Q: Which surface of the target does this binder cover?

A: It covers a largely hydrophobic helical patch, a neighbouring strand edge and the surrounding loops on hydroxymyristoyl-ACP dehydratase from a Myxococcales bacterium. All structures and binding outcomes here are computed predictions, not measurements.

Q: The target sequence is MSAPLRRDFPTGAPRRERDDDRERVTVAVEVPADMLYFSGHFPGYPILPGVAQLVPLVVGQIRGAWADLERPRRLSRLKFRQPIFPGAQLELQLERRGDAARVQFRLLRDGRTCSEGAVDYTPAAA

The starting 64-residue minibinder, our first baseline, is MNFLKNYDPDMFYEVLKKLRKMLKTSPIKEVVEYIKEVLGLEVSEEDVRNFFKYDVEIYSEILQ

Modelled complex:
């Protein structure tokens, strides 16, 4: 290996929208071919692992979007609909109501859902 | 933008490798417990099946 593998997903600036008590954050995400998460998964046919979508990407972006959401506690309602290949250009949509300790996410490619679910957080200390 | 401010990607990658092995060798209850112990994340058996089923099923279908 002549160069270190990438650990972080390149992202664009987050775009925030608020409608009533609902807040949506949208982030453009790139998946470079030299990301660490493709190693061994799978030889001859690299696919971004579902867990890499959830933890380094989704949880990572939620931390950037809402500073009060620090400690993820639970993943739920997970669905994976399409594989994500090296070079993919994605849109991550995060949705939160008010100060809820829950964020819903959807990861899209060309307008089609690749994965979706919810992340529950430990509420901040009162 | 900071994606993994408090998480080490190299340690996470080791967790990924362990999870792949456990899916072949361990009951799903043990996978759920491992995720909770190492990542601090609660996840149902159904949801664990979903995100690892996707990996395994896609790999199988594409290589056939």
């Amino acid at each position: 290996m002549s160069a270190p593998l990438r650990r972080d997903f390149p992202t664009g600036a987050p775009r925030r929208e608020r409608d009533d008590d609902r807040e949506r954050v949208t982030v453009a995400v790139e998946v470079p071919a030299d990301m660490l998460y493709f190693s061994g998964h799978f030889p001859g046919y690299p696919i971004l692992p579902g867990v890499a979508q959830l933890v380094p990407l989704v949880v990572g972006q939620i931390r950037g979007a809402w500073a009060d959401l620090e400690r993820p506690r639970r993943l739920s309602r997970l669905k994976f609909r399409q594989p994500i290949f090296p070079g993919a250009q994605l849109e991550l949509q995060l949705e939160r109501r008010g100060d809820a300790a829950r964020v819903q996410f959807r990861l899209l490619r060309d307008g089609r859902t690749c994965s979706e679910g919810a992340v529950d957080y430990t509420p901040a200390a009162a | 933008m900071n994606f993994l401010k408090n998480y080490d990607p190299d340690m996470f990658y080791e967790v990924l490798k362990k999870l792949r092995k456990m899916l072949k060798t361990s009951p799903i209850k043990e996978v759920v417990e491992y995720i909770k112990e190492v990542l601090g994340l609660e996840v149902s058996e159904e949801d664990v099946r979903n995100f690892f089923k996707y990996d395994v099923e896609i790999y199988s279908e594409i290589l056939q």

Is the L41Y, V43F, I62M mutant worth synthesizing for tighter binding?

A: No, it is predicted to bind far worse. Binder L41 normally rests against target P72, R73 and L75. Aromatic rings may crowd this loop, but the mutant has no reliable placement to inspect.

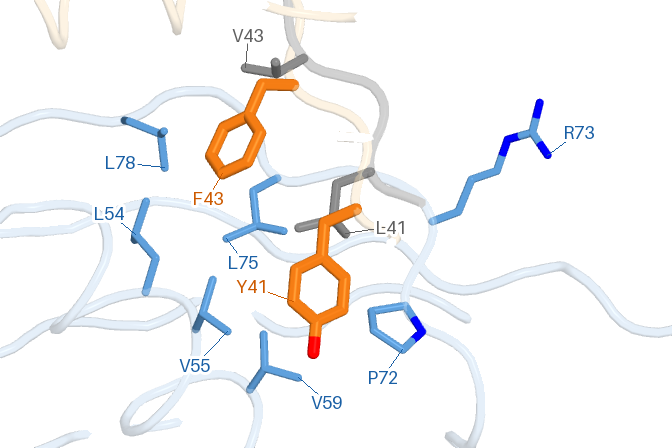
L41Y and V43F near target P72, R73 and L75, with old side chains gray, new ones orange and target residues blue. In every panel, a dashed line is a polar contact in that particular model; the text counts only contacts that most of the models share.

Q: Could F3N, Y13R and I58F cost the binder some grip?

A: Yes, the predicted grip loosens. Binder R13 still touches target L36 but lacks tyrosine's hydrogen bond to the S39 backbone. Position 58 trades target I47 and P83 for Y45, and binder D10 loses its salt bridge to target R7.

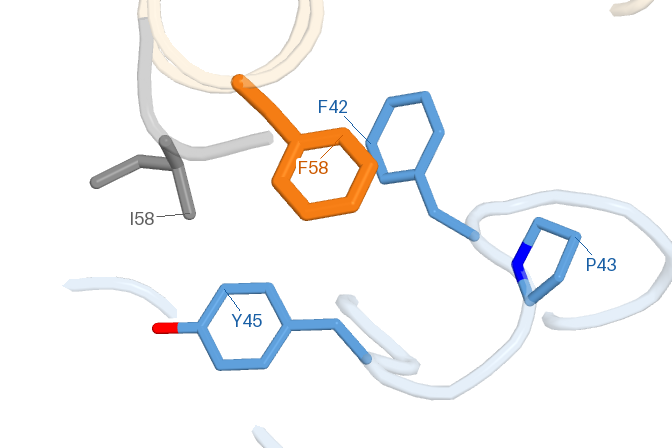
I58F near target F42, P43 and Y45, with the old binder laid onto the new pose.

Q: Is combining N2E, F12W, V43Y and F52L harmful or helpful?

A: Very harmful, the predictions suggest, leaving no dependable pose. Binder F12 nestles among target Y37, V51, A52, V55 and P56. Tryptophan may be too large there, though any of these mutations could be responsible.

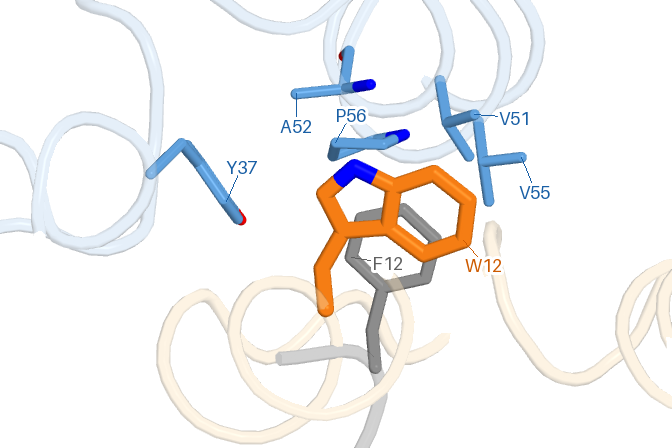
F12W among target Y37, V51 and V55, with the mutant laid onto the earlier pose.

Q: Is L16Q worth making?

A: Probably not; predicted binding looks unchanged. Leucine touches target Y37 and V51, while glutamine touches P49 and V51 and hydrogen bonds to the Y37 backbone. That bond may just repay the cost of burying an amide.

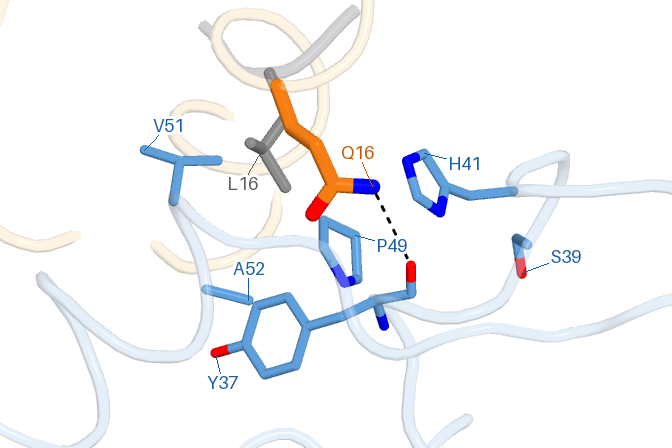
L16Q near target Y37, P49 and V51.

Q: Could F51L weaken the binder's hold?

A: No, the modelled hold tightens, and this becomes the baseline. Leucine keeps the contacts with target V51, L54, L78 and F80 and adds G50. Binder R20 and K53 gain hydrogen bonds to the target backbone at Y37 and F80, so the smaller side chain may let the binder seat better.

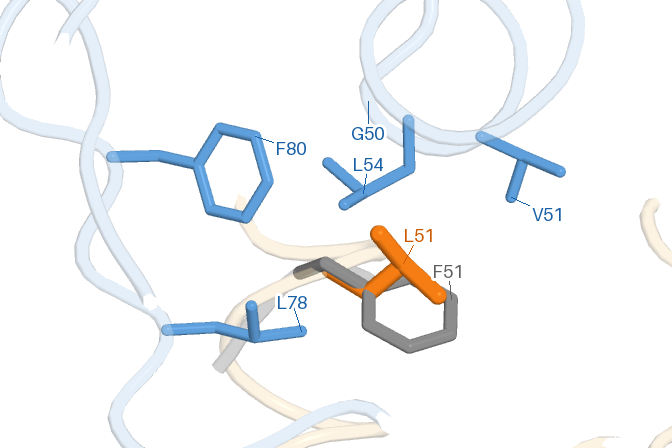
F51L among target G50, V51, L54, L78 and F80.

Q: Does I62Q hurt or help?

A: Neither, by prediction. In this baseline, position 62 makes no lasting target contact as either residue.

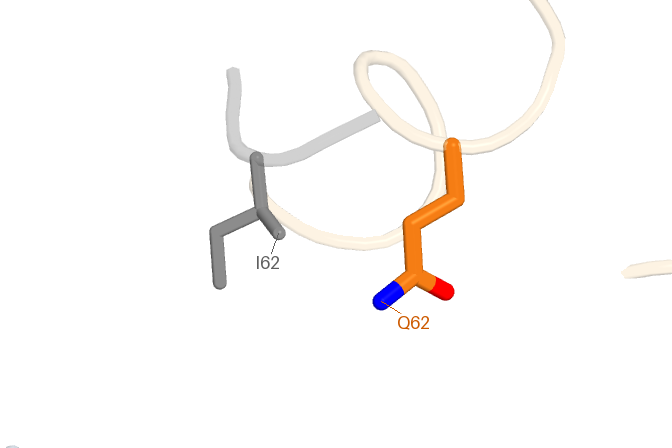
I62Q, with the old binder laid onto the new pose and no target residue close enough to draw.

Q: Would I58Y be worth synthesizing?

A: Probably not; computed binding is about the same. Isoleucine on the binder's third helix touches target F42 and Y45, while the larger tyrosine keeps only F42.

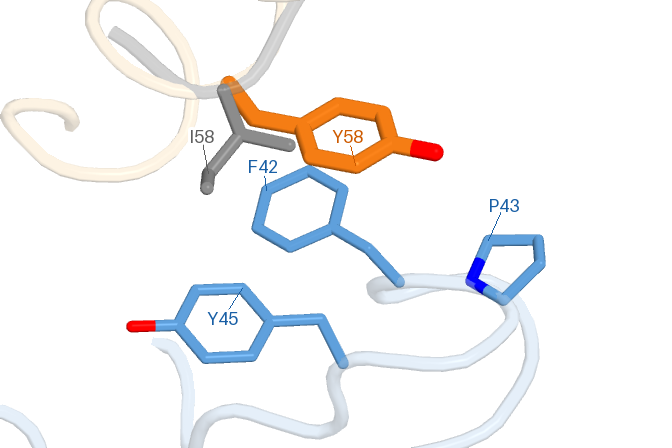
I58Y near target F42, P43 and Y45.

Q: Could L4Y, K5D, L16Q and Y54F loosen the grip?

A: No, it is predicted to tighten, and all four join the baseline. Binder Y4 reaches target V59 alongside P72, and binder D5 forms a salt bridge with target R71. Binder F54 gives up target I47 but adds F80 and R81 to Q82 and P83. Binder Q16 again bonds to the target Y37 backbone. Since L16Q alone is neutral, the gain probably involves the others.

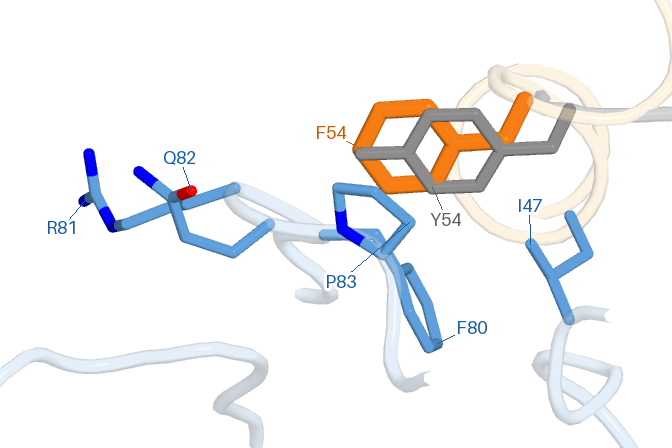
Y54F near target F80, R81, Q82 and P83.

Q: Are N2Q, L41A, E42Q and L51V harmful or helpful together?

A: Severely harmful in the prediction, with no trustworthy pose. Shrinking both leucines could leave gaps against target P72 and L75 at one site and L54 and F80 at the other.

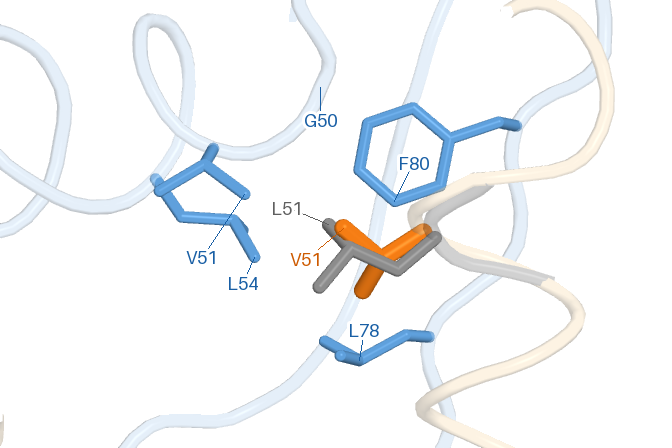
L51V near target V51, L54 and F80.

Q: For tighter binding, should I make the N2L, R20N, L41F, L51Y mutant?

A: No, it is expected to bind far worse. Binder F41 keeps target P72 and L75, and binder Y51 adds a hydrogen bond to the target G50 backbone. However, binder N50 and K53 lose their bonds to the target backbone at L78 and F80, suggesting that bulk displaces the third helix.

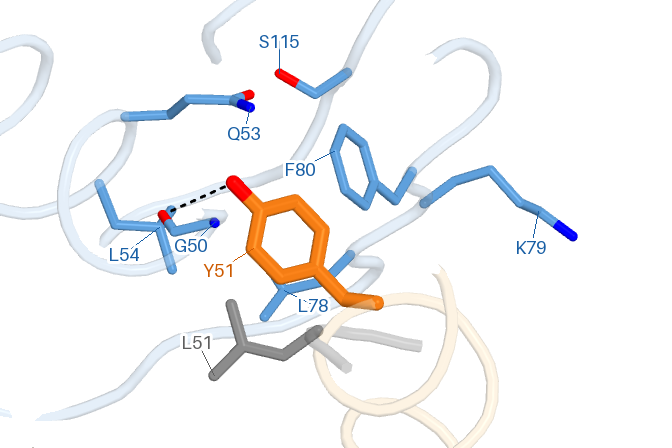
L51Y near target G50, L54, L78, K79 and F80.

Q: Might G40V, D47T and D55V cost some grip?

A: Yes, the modelled grip loosens. Binder D47 hydrogen bonds to the backbone of target R77 and L78, and binder D55 to target H41. Their replacements keep some packing but lose these bonds, a plausible cause. Position 40 only grazes the target either way.

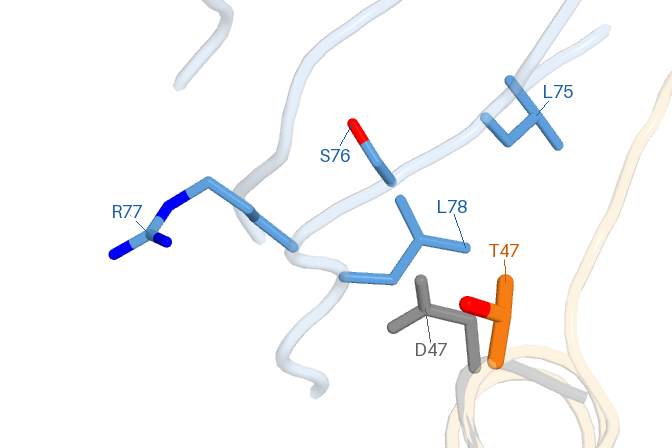
D47T near target S76, R77 and L78.

Q: Is D55E harmful or helpful?

A: Neither, the prediction suggests. Glutamate keeps the hydrogen bond to target H41 and the packing against H41 and F42, so either acid seems to serve.

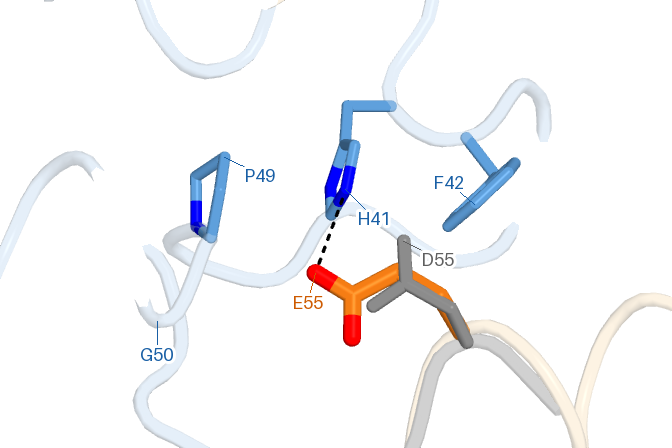
D55E near target H41 and F42.

Q: Does the L19M, L39D, E42L, I58E mutant merit synthesis?

A: No, predicted binding is much worse. Binder E58 loses isoleucine's contacts with target F42, Y45 and I47, and binder D39 loses leucine's faint touch on target V51 and V55. Charge probably suits neither hydrophobic site. Binder L42 preserves the backbone pairing with target R73 and L75.

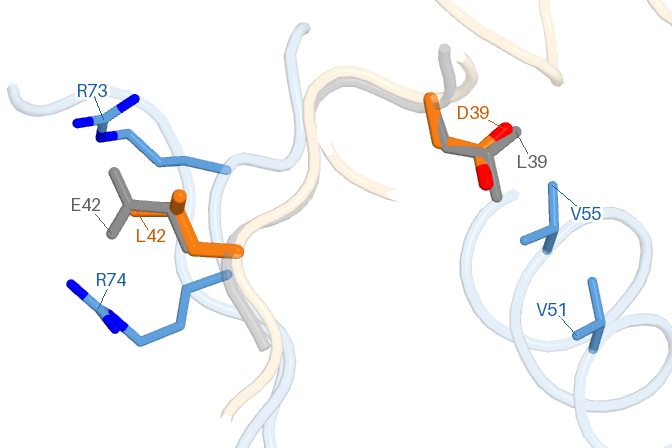
E42L and L39D with target V51, V55, R73 and R74.

Q: Could L39R alone weaken the hold?

A: Yes, the computed hold weakens sharply. Arginine presses on target V51, which leucine only brushes, while binder Y4 loses target P72 and binder D5 loses its salt bridge. Leucine may support the binder's own core, keeping those residues positioned.

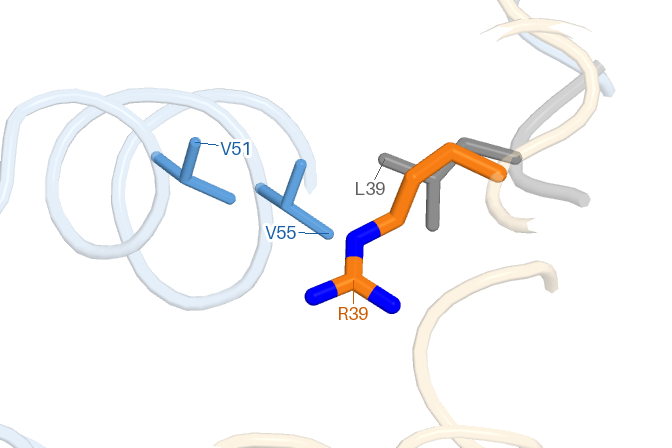
L39R near target V51 and V55.

Q: Does R20V hurt or help?

A: Neither, as modelled. Arginine lies against target G40 and F42, and valine against H41 and F42, so the positive charge appears dispensable.

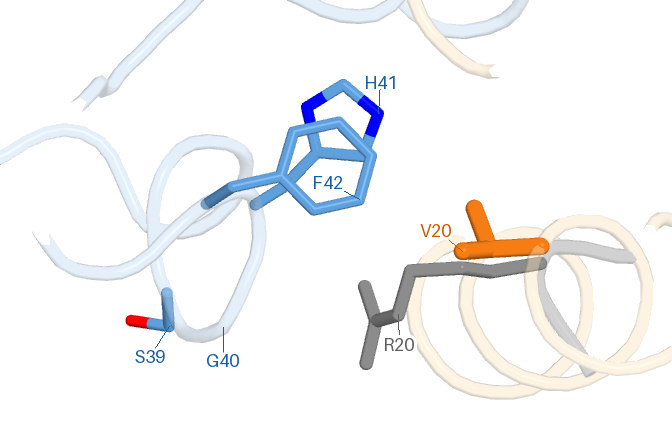
R20V near target G40, H41 and F42.

Q: Is R20V worth making together with E30D and Y59I?

A: Likely yes; predicted binding improves, and all three are kept. Binder V20 and I59 touch target F42, as their predecessors do, and position 30 stays off the interface. Binder Q16 gains target V51, but it also does so with R20V alone, so the contacts leave the improvement unexplained.

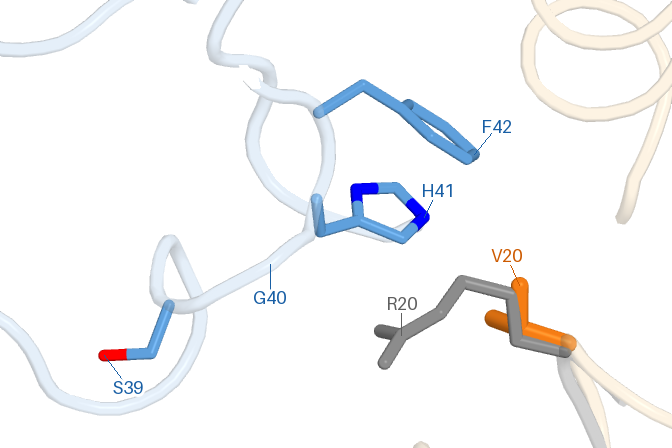
R20V beside target S39, G40, H41 and F42.

Q: Which design is best overall?

A: This last one, predicted to bind far better than the start. It carries L4Y, K5D, L16Q, R20V, E30D, F51L, Y54F and Y59I, and its sequence is MNFYDNYDPDMFYEVQKKLVKMLKTSPIKDVVEYIKEVLGLEVSEEDVRNLFKFDVEIISEILQ

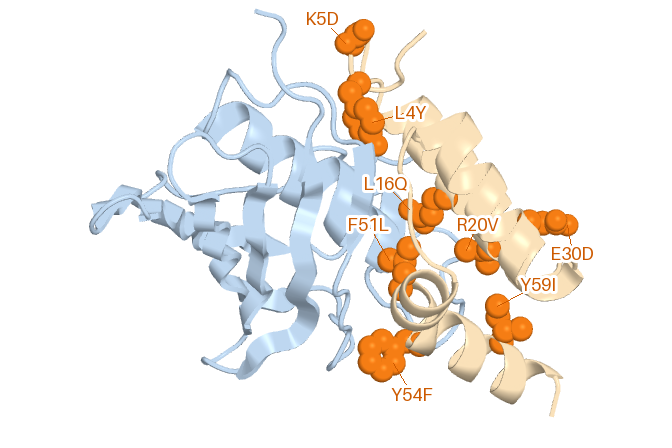
The final complex, with the target pale blue, the binder pale orange and side chains that differ from the start as orange spheres.

Q: What does this target want from a binder?

A: The predictions favor well-sized hydrophobic side chains: binder F12 on the target patch around Y37 and V55, binder L41 against target P72 and L75, and binder L51 against target G50, L54 and F80. Nearby, binder F54 covers target F80 through P83, while binder V20, I58 and I59 gather around target F42.

They also favor polar partners for exposed target backbone, supplied by binder Y13, Q16, D47, N50, K53 and the main chain at 42. Acids at binder positions 5, 10 and 55 complement target R71, R7 and H41, respectively.

They disfavor charge at binder position 39. More tentatively, because these mutations come in groups, they disfavor resizing binder L41, aromatics at 43, valine or tyrosine at 51, and removing the acids at 47 and 55.